Designing a minibinder against allophycocyanin-B

The target is allophycocyanin-B: MRDVLSGVSNMSVISQVLLKADDELRYPTTGELQTISDFFQTGEQRLRIATTLAENEKRIVEQASKQLWQKRPDFISPGGNAYGQKQRALCLRDYGWYMRLITYGILAGDKDPIERTGIIGVREMYNSLGVPMTGMAEAMRCLKDASLALLSTEDAEVAAPYFDYIIQEMS

The starting binder is: SKRKKKEKIIKKLEKKVKKKDKSDDGDFDEEFKVILEILSEDSSMEDVIAIYRFLKRIVDESKNPKEKIIARFLLKKLKDYLPI

Predicted structure:
């Protein structure tokens, strides 16, 4: 069954097949096993994407922050939440955290590794502490754009839904 | 390493919150002091999240008014460790 959030499964293909088969007290069908086989065949692509993003994390995060500041100069102006060296360093810290979670999701082929680290709880934390969610969504769009620029069209299409999931959770 | 030490401390805080009965009159003075030390160093996003969960649970569930006041104060300061 497809996730309500288009383009990203909420659990691994393997878990989906096994849970459905166990709910019906049966072994997986041949078609279900083919689905698992197809997932394995994308493994090299998912490894390539995750490796590219991880190896270029610093470059990506720096580019994303530059783009964010150009779009939202109010964030880095006096009175802005990212004003000053400390707050900008915290932005880079948080970008690194999101990049790591995104690579986990891409490797797993599902959003559970992203959710498991508490992305829903982070959203609750931001709301409770008065962090502007529209600002976080824009920050994640900048991260997506900087990341996908390093990927082929084919790889970018595979990676994009994992960024879009986080953007949707911040919107 | 410093990261490993911080992770051990954060896990202790989480365990203490989980062990407390809702009627427990717990004393978190040492835990609050440790939180300030962690935040005074280079904190990770994981540190901030774990500290948020600990403080929020005290605010929501503690029956000790002094603990709740301190936890609310520390939650207010925690915003300084989030960038946007």
């Amino acid at each position: 069954m497809r996730d309500v959030l288009s383009g990203v499964s909420n659990m691994s293909v393997i878990s989906q097949v096994l849970l459905k088969a166990d709910d019906e007290l049966r072994y997986p069908t041949t078609g279900e096993l083919q689905t698992i086989s197809d997932f394995f065949q994308t493994g090299e692509q998912r490894l390539r994407i995750a490796t590219t993003l991880a190896e270029n994390e610093k470059r990506i995060v720096e580019q994303a922050s530059k783009q964010l500041w150009q779009k939202r100069p109010d964030f880095i102006s006096p009175g802005g939440n990212a004003y000053g060296q400390k707050q900008r360093a915290l932005c880079l810290r948080d970008y690194g955290w999101y990049m790591r979670l995104i690579t986990y999701g891409i490797l797993a082929g599902d959003k559970d590794p992203i959710e498991r680290t508490g992305i829903i709880g982070v959203r609750e934390m931001y709301n409770s502490l008065g962090v502007p969610m529209t600002g976080m969504a824009e920050a994640m769009r900048c991260l997506k754009d900087a990341s996908l620029a390093l990927l082929s069209t084919e790889d970018a299409e595979v990676a994009a839904p994992y960024f879009d999931y986080i953007i949707q959770e911040m919107s | 390493s410093k990261r490993k030490k911080k992770e051990k401390i954060i896990k202790k805080l989480e365990k203490k919150v989980k062990k407390k009965d809702k009627s427990d009159d717990g004393d978190f003075d040492e835990e609050f002091k440790v939180i300030l030390e962690i935040l005074s160093e280079d904190s990770s996003m994981e540190d901030v999240i774990a500290i948020y969960r600990f403080l929020k649970r005290i605010v929501d569930e503690s029956k000790n008014p002094k603990e709740k006041i301190i936890a609310r104060f520390l939650l207010k300061k925690l915003k300084d460790y989030l960038p946007i």

All structures here are predicted, and every change in binding is a computer model's judgment of those structures rather than a measurement.

Round 1. What do the binder loop swaps S44Y and I84M do? Ser44 grazes target Arg93, while Ile84 rests on target Phe75 and Met136 and has a backbone hydrogen bond to Asn81.

Result: Predicted binding is essentially unchanged, so the start remains the working design. Tyr44 finds no lasting partner, and Met84 moves to target Leu68 and Cys91, perhaps trading one hydrophobic contact for another.

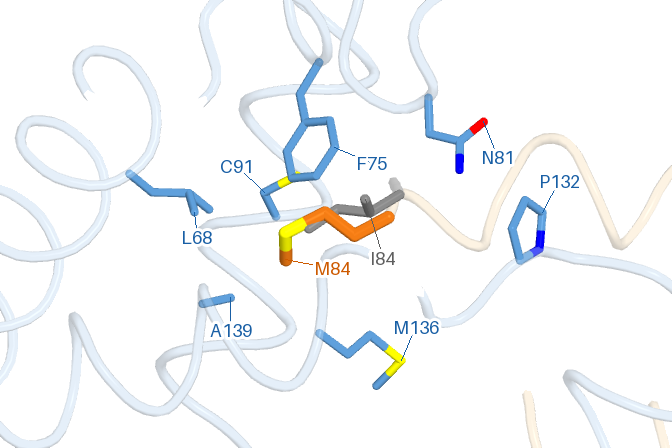
I84M near target Leu68, Phe75 and Cys91, with the old side chain gray, the new one orange and target residues blue. Only one of the repeated predictions is pictured each time, with dashes for its possible hydrogen bonds; the discussion ignores those that don't recur across predictions.

Round 2. How do M45L, Y81F, L82S and P83A fare? Met45, in helix 3, meets target Asp94, Trp97, Val122 and Tyr126. Near the binder's C-terminus, Tyr81 touches target Lys86 and Arg93, Leu82 covers Met125 and Tyr126, and Pro83 meets Leu90, Cys91 and Asp94.

Result: Predicted binding is reduced, and the swaps are dropped. No reliable pose emerges, so lost hydrophobic packing is only a possible cause.

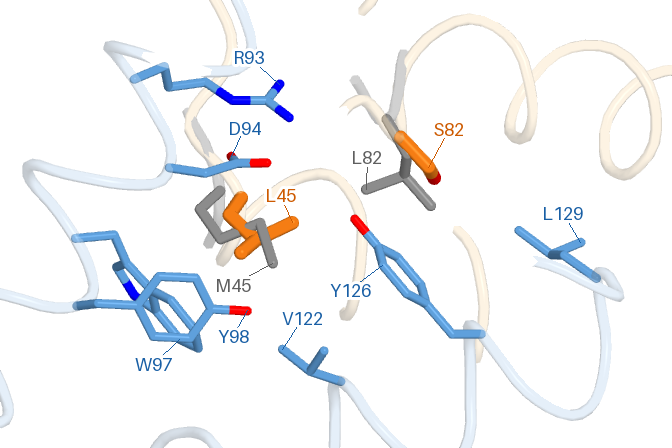
M45L and L82S with target Trp97, Val122 and Tyr126.

Round 3. What follows from S43D, M45N, Y52V and Y81D? Ser43 and Tyr81 hydrogen-bond to target Arg93, Met45 lies against Trp97, and Tyr52 in helix 3 covers target Met125, Ser128 and Leu129.

Result: The modelled interface deteriorates sharply, and the working design stands. The binder cannot be placed with confidence, but polar asparagine plausibly suits Met45's largely hydrophobic site poorly.

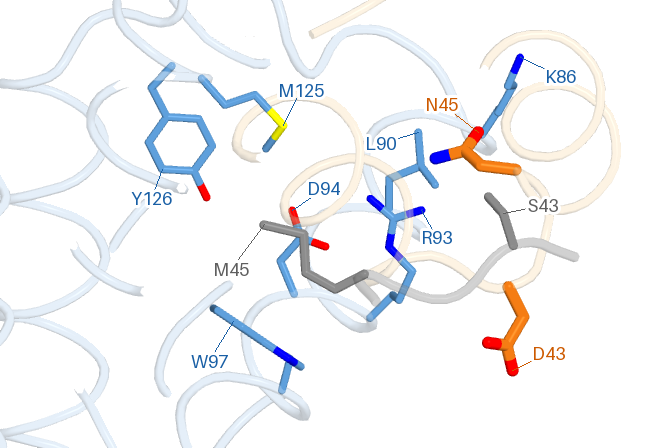
M45N and S43D, laid onto the earlier pose, near target Arg93 and Trp97.

Round 4. What about M45K, K79E, P83L and I84V? Met45 contacts target Trp97, Lys79 in helix 4 leans on Leu129, and the binder's last two residues reach target Cys91 and Phe75, among others.

Result: Predicted binding is greatly reduced, and nothing is kept. The pose is uncertain, though burying a charge at binder position 45 could be costly.

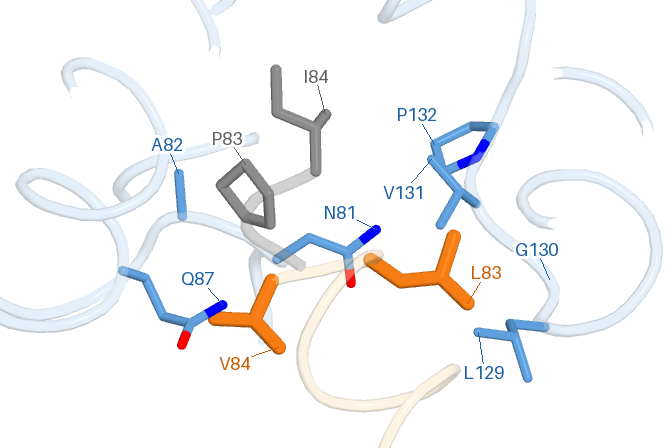
I84V and P83L, laid onto the earlier pose, near target Asn81, Ala82 and Val131.

Round 5. What happens with Y52W and L75Q? Tyr52 lies across target Met125, Ser128 and Leu129, while Leu75 in helix 4 only brushes Leu129.

Result: The modelled interface improves, and both swaps enter the working design. Trp52 keeps tyrosine's partners and adds target Glu124, which also gains a salt bridge from binder Lys56. Gln75 remains peripheral, so the broader ring may be responsible, but neither swap is tested alone.

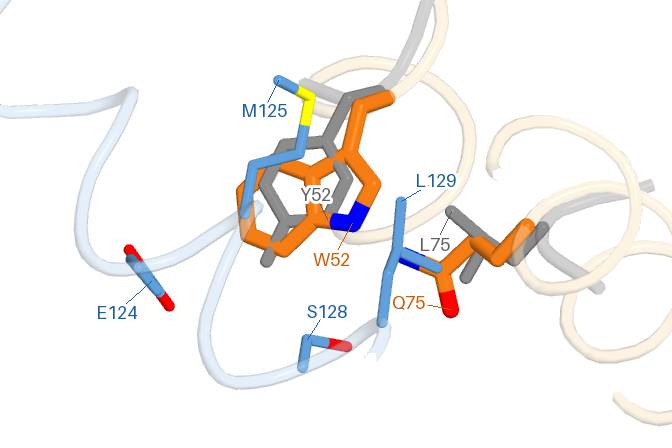
Y52W and L75Q with target Glu124, Met125, Ser128 and Leu129.

Round 6. How does the design respond to E46P and I84V? Glu46 in helix 3 hydrogen-bonds to target Trp97 and forms a salt bridge with Arg100. Ile84 now nestles among target Trp69, Phe75, Asn81, Gly135 and Met136.

Result: The pair reduces predicted binding and is discarded. Pro46 touches Trp97 but loses both polar links, and Val84 leaves the aromatic pocket for target Val131. Either loss could explain the decline.

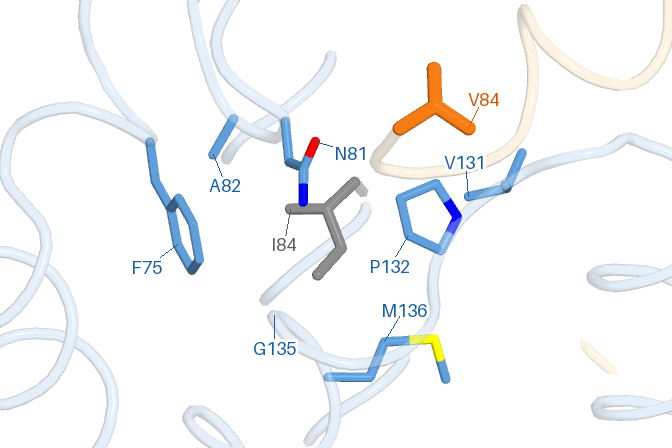
I84V with target Phe75, Val131 and Met136.

Round 7. What do R53Q, K79M, Y81E and L82V bring? Arg53 in helix 3 skims target Gly118 and Gly121, and Lys79 now only grazes the area around Leu129. Tyr81 has a backbone hydrogen bond to target Arg93, and Leu82 sits on Met125 and Tyr126.

Result: Predicted binding falls steeply, leaving the working design as it is. Met79 reaches target Met125 and Tyr126, and Glu81 pairs with Lys86, but binder Met45 loses Tyr126 and Val48 loses Met125. With the shorter Val82, the new contacts seem to come at the expense of established packing.

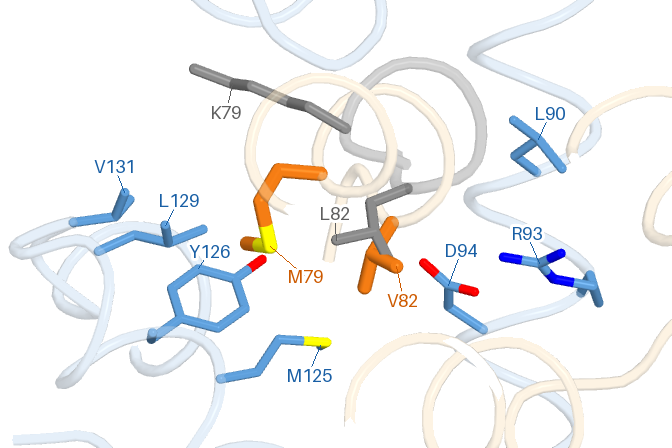
L82V and K79M with target Met125, Tyr126 and Leu129.

Round 8. What is the effect of Y81Q and I84S? Tyr81, ending helix 4, has its backbone bond to target Arg93, and Ile84 occupies the pocket by Trp69, Phe75 and Met136.

Result: The modelled interface deteriorates, and neither swap stays. Gln81 preserves the bond, while Ser84 gives up the pocket and makes backbone bonds with target Asn81 and Gln87. These probably cannot replace a buried hydrophobic side chain.

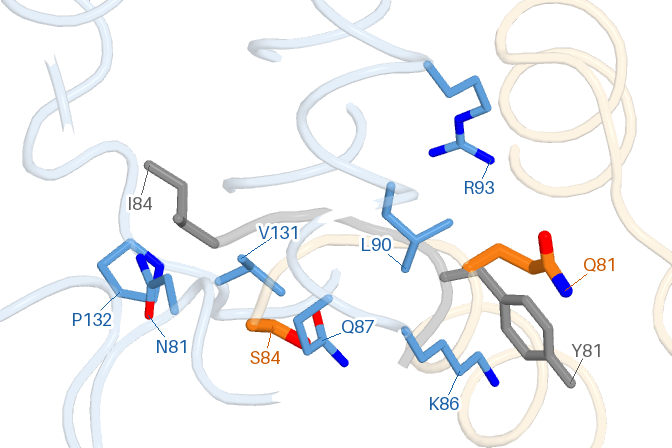
I84S and Y81Q with target Asn81, Gln87 and Arg93.

Round 9. Where do M45Q, V48A, Q75S and D80E lead? In helix 3, Met45 adjoins target Trp97 and Val48 touches Met125. In helix 4, Gln75 brushes target Leu129 and Asp80 has a backbone bond to Lys86.

Result: Predicted binding is much reduced, and the set is rejected. There is no dependable pose, but a more polar residue 45 and a smaller residue 48 would be expected to weaken helix 3's hydrophobic face.

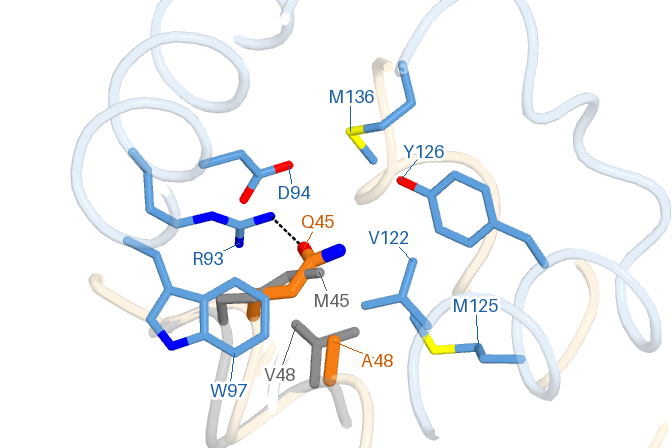
M45Q and V48A with target Trp97, Val122 and Met125.

Round 10. What comes of W52A and I84F? Trp52 spans target Glu124, Met125, Ser128 and Leu129, and Ile84 lies by target Trp69, Phe75 and Met136.

Result: Predicted binding is improved, and this becomes the working design. Phe84 contacts target Leu68, Cys91, Asp94, Tyr95, Met136 and Ala139. Ala52 retains only Met125, and binder Arg53 takes over the Glu124 salt bridge from Lys56. The phenyl ring may fill the pocket more fully, though the swaps' shares cannot be separated. A large residue 52 is evidently dispensable here.

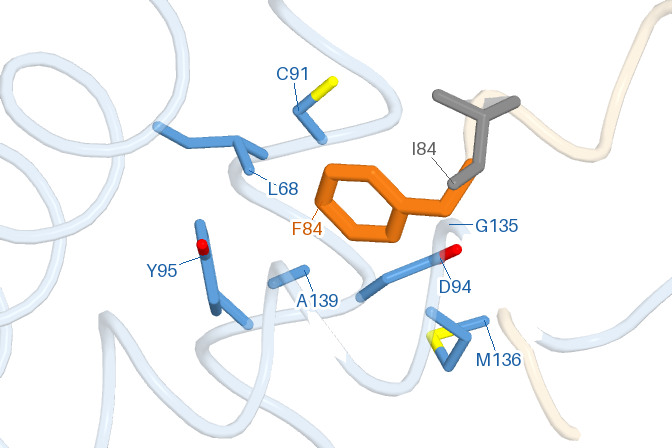
I84F with target Leu68, Cys91, Tyr95 and Met136.

Round 11. How do I49Y and P83Q play out? Ile49 in helix 3 fits among target Trp97, Gly121, Val122 and Met125, and Pro83 presses against Leu90, Cys91 and Asp94.

Result: The modelled interface deteriorates badly, so both are set aside. No trustworthy pose shows why; tyrosine may crowd a snug site, and glutamine may loosen a tail that proline stiffens.

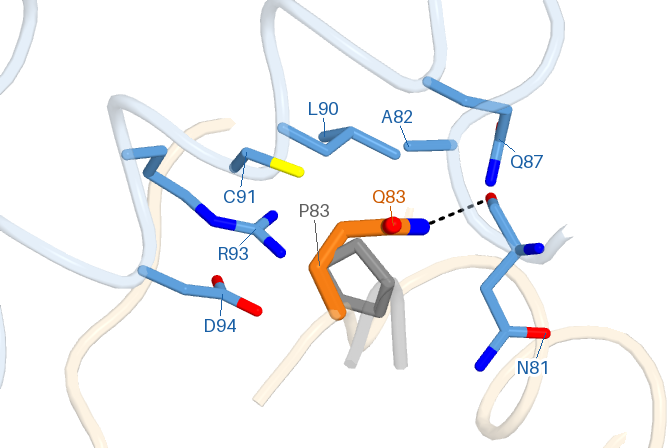
P83Q with target Leu90, Cys91 and Asp94.

Round 12. What if the swaps are K56Y and L78P? Lys56 in helix 3 touches target Ser128, and Leu78 in helix 4 touches Leu129.

Result: A large drop in predicted binding rules them out. The binder's placement is unresolved, but proline lacks the backbone NH that a helix relies on and may distort helix 4.

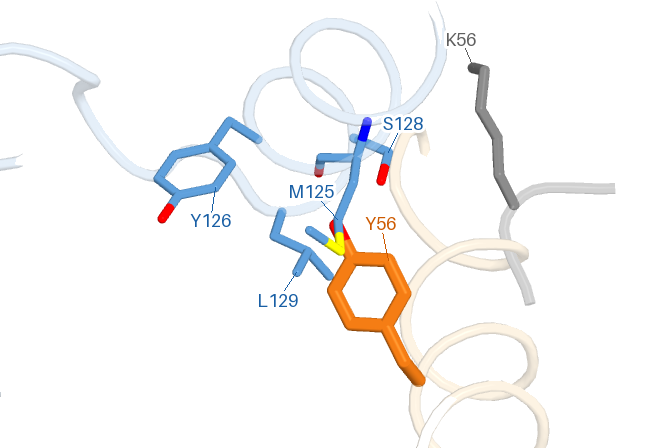
K56Y, laid onto the earlier pose, near target Ser128 and Leu129.

Round 13. What do Q75Y and P83E change? Gln75 now rests on target Leu129, and Pro83 lies against Leu90, Cys91 and Asp94.

Result: Predicted binding is sharply reduced, and the working design holds. Without a credible pose the cause is conjecture, but glutamate would remove proline's rigidity and put a like charge beside target Asp94.

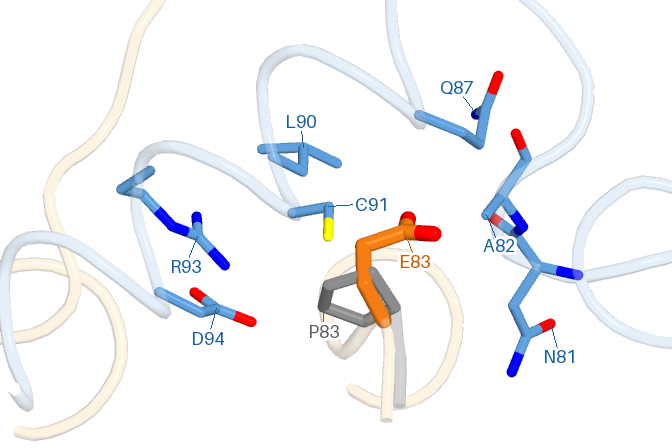
P83E with target Leu90, Cys91 and Asp94.

Round 14. How about Q75N and L82Y? Gln75 contacts target Leu129, while Leu82, in the tail, tucks against Met125 and Tyr126.

Result: The modelled interface deteriorates severely, and neither is adopted. Tyrosine might be too bulky for leucine's site, although the complex is too uncertain to confirm this.

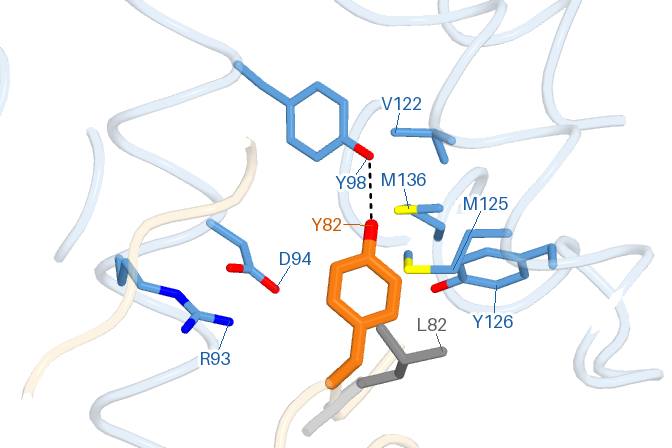
L82Y with target Asp94, Met125 and Tyr126.

Round 15. What happens under S43F and F84Q? Ser43 hydrogen-bonds to target Arg93, and Phe84 fills the pocket lined by Leu68, Cys91, Met136 and Ala139.

Result: Predicted binding is far lower, and both are dropped. Phe43 keeps a backbone bond to Arg93 and adds target Leu90, but Gln84 hardly reaches the target, and binder Pro83 slides from Leu90 toward Phe75 and Met136. Removing the ring from the pocket is the likelier cause.

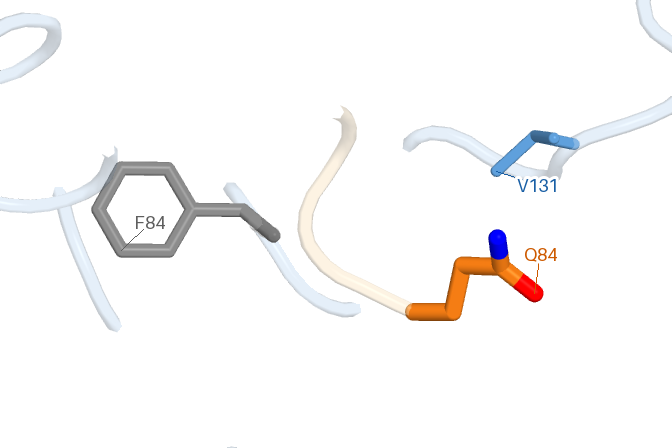
F84Q near target Val131, with the old binder laid onto the new pose.

Round 16. How do V34D, S43V, V48L and Y81N fare? Val34 in helix 2 has no steady partner on the target. Ser43 bonds to target Arg93, Val48 touches Met125, and Tyr81 now engages target Lys86, Leu90 and Arg93.

Result: The modelled interface improves, and all four join the working design. Binder Val43 and Asn81 keep just their backbone bonds to Arg93, Leu48 stays on Met125, and Asp34 remains unengaged. In the tail, Leu82 gains a backbone bond to target Gln87, Pro83 gains Met136, and Phe84 exchanges Tyr95 for Trp69. A larger residue 48 or a better-seated tail may help, but no single swap can be credited.

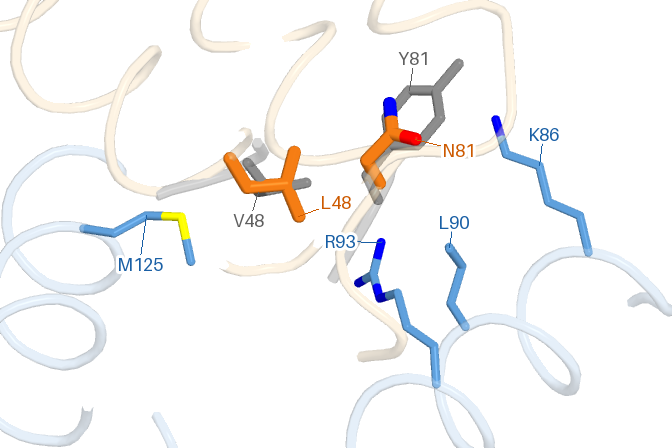
Y81N and V48L with target Lys86, Arg93 and Met125.

Round 17. What follows from K18T and D80L? Lys18 in helix 1 makes no lasting target contact, and Asp80 only skirts target Lys86, Gln87 and Leu90.

Result: Predicted binding is about the same, so the working design is retained. Thr18 stays uninvolved, and Leu80 gains a backbone bond to Gln87 as binder Leu82 loses one, apparently an even trade.

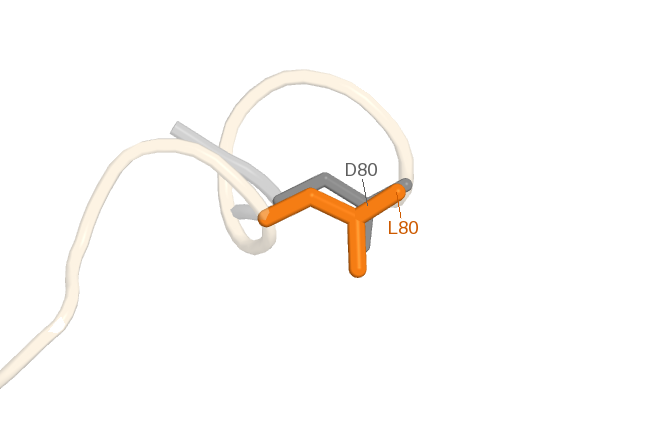
D80L, with no target residue near enough to be drawn.

Round 18. What do M45L, E46F, L78M and L82V do? Met45 touches target Asp94, Trp97 and Val122, and Glu46 bonds to Trp97 and Arg100. Leu78 lies on target Met125 and Leu129, and Leu82 on Met125, Tyr126 and Val131.

Result: Predicted binding is reduced, and none is kept. Met78 retains leucine's partners, but Leu45 loses Asp94, Phe46 turns to target Thr117, and Val82 holds only Tyr126. The missing salt bridge and thinner packing may both contribute.

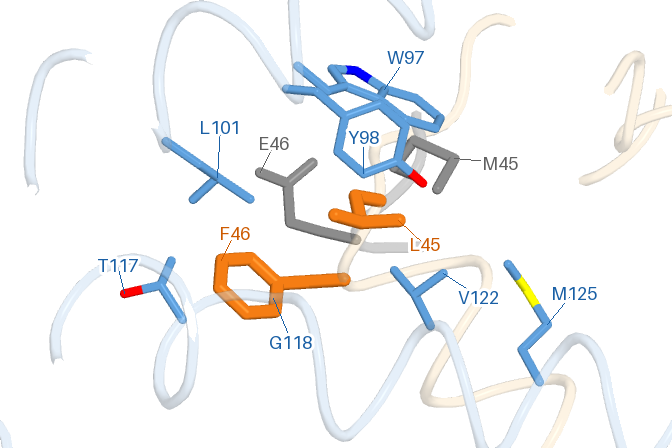
M45L and E46F with target Trp97, Thr117 and Val122.

The best design overall comes from round 16, with predicted binding far better than the start's and a confidently modelled interface. It carries V34D, S43V, V48L, Y52A, L75Q, Y81N and I84F.

Its sequence is: SKRKKKEKIIKKLEKKVKKKDKSDDGDFDEEFKDILEILSEDVSMEDLIAIARFLKRIVDESKNPKEKIIARFLQKKLKDNLPF

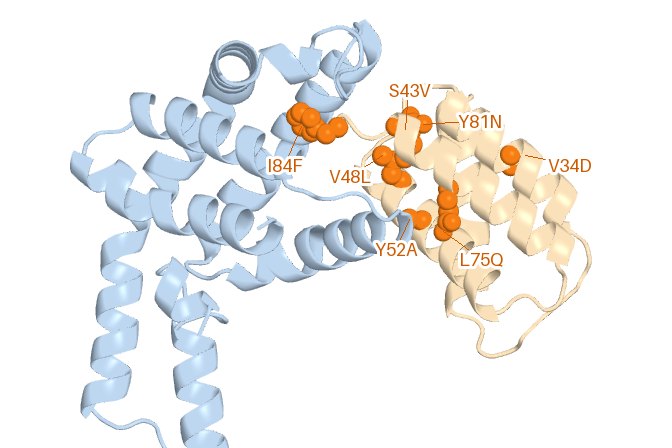
The whole final complex, with the target pale blue, the binder pale orange and side chains that differ from the start as orange spheres.

The predictions favor a binder that grips this target with a hydrophobic helix face and a short tail. On helix 3, Met45, Leu48 and Ile49 cover the target's Trp97, Val122 and Met125, flanked by salt bridges from Glu46 to target Arg100 and from Arg53 to target Glu124. Helix 4 adds Leu78 against target Leu129. In the tail, the favored residues are leucine at 82 on target Met125 and Tyr126, proline at 83 on Leu90 and Cys91, and a large hydrophobic side chain at 84, phenylalanine in the best design, in the pocket by target Leu68, Phe75 and Met136. Binder positions 43, 52 and 81 allow more variety.

Since the swaps always come in groups, the warnings are inferences. The predictions disfavor replacing binder Met45, Glu46, Leu82 or Pro83, and placing a small or polar residue at 84. On thinner evidence, they also count against an acid at 81, a bulky ring at 49 and a proline within helix 4.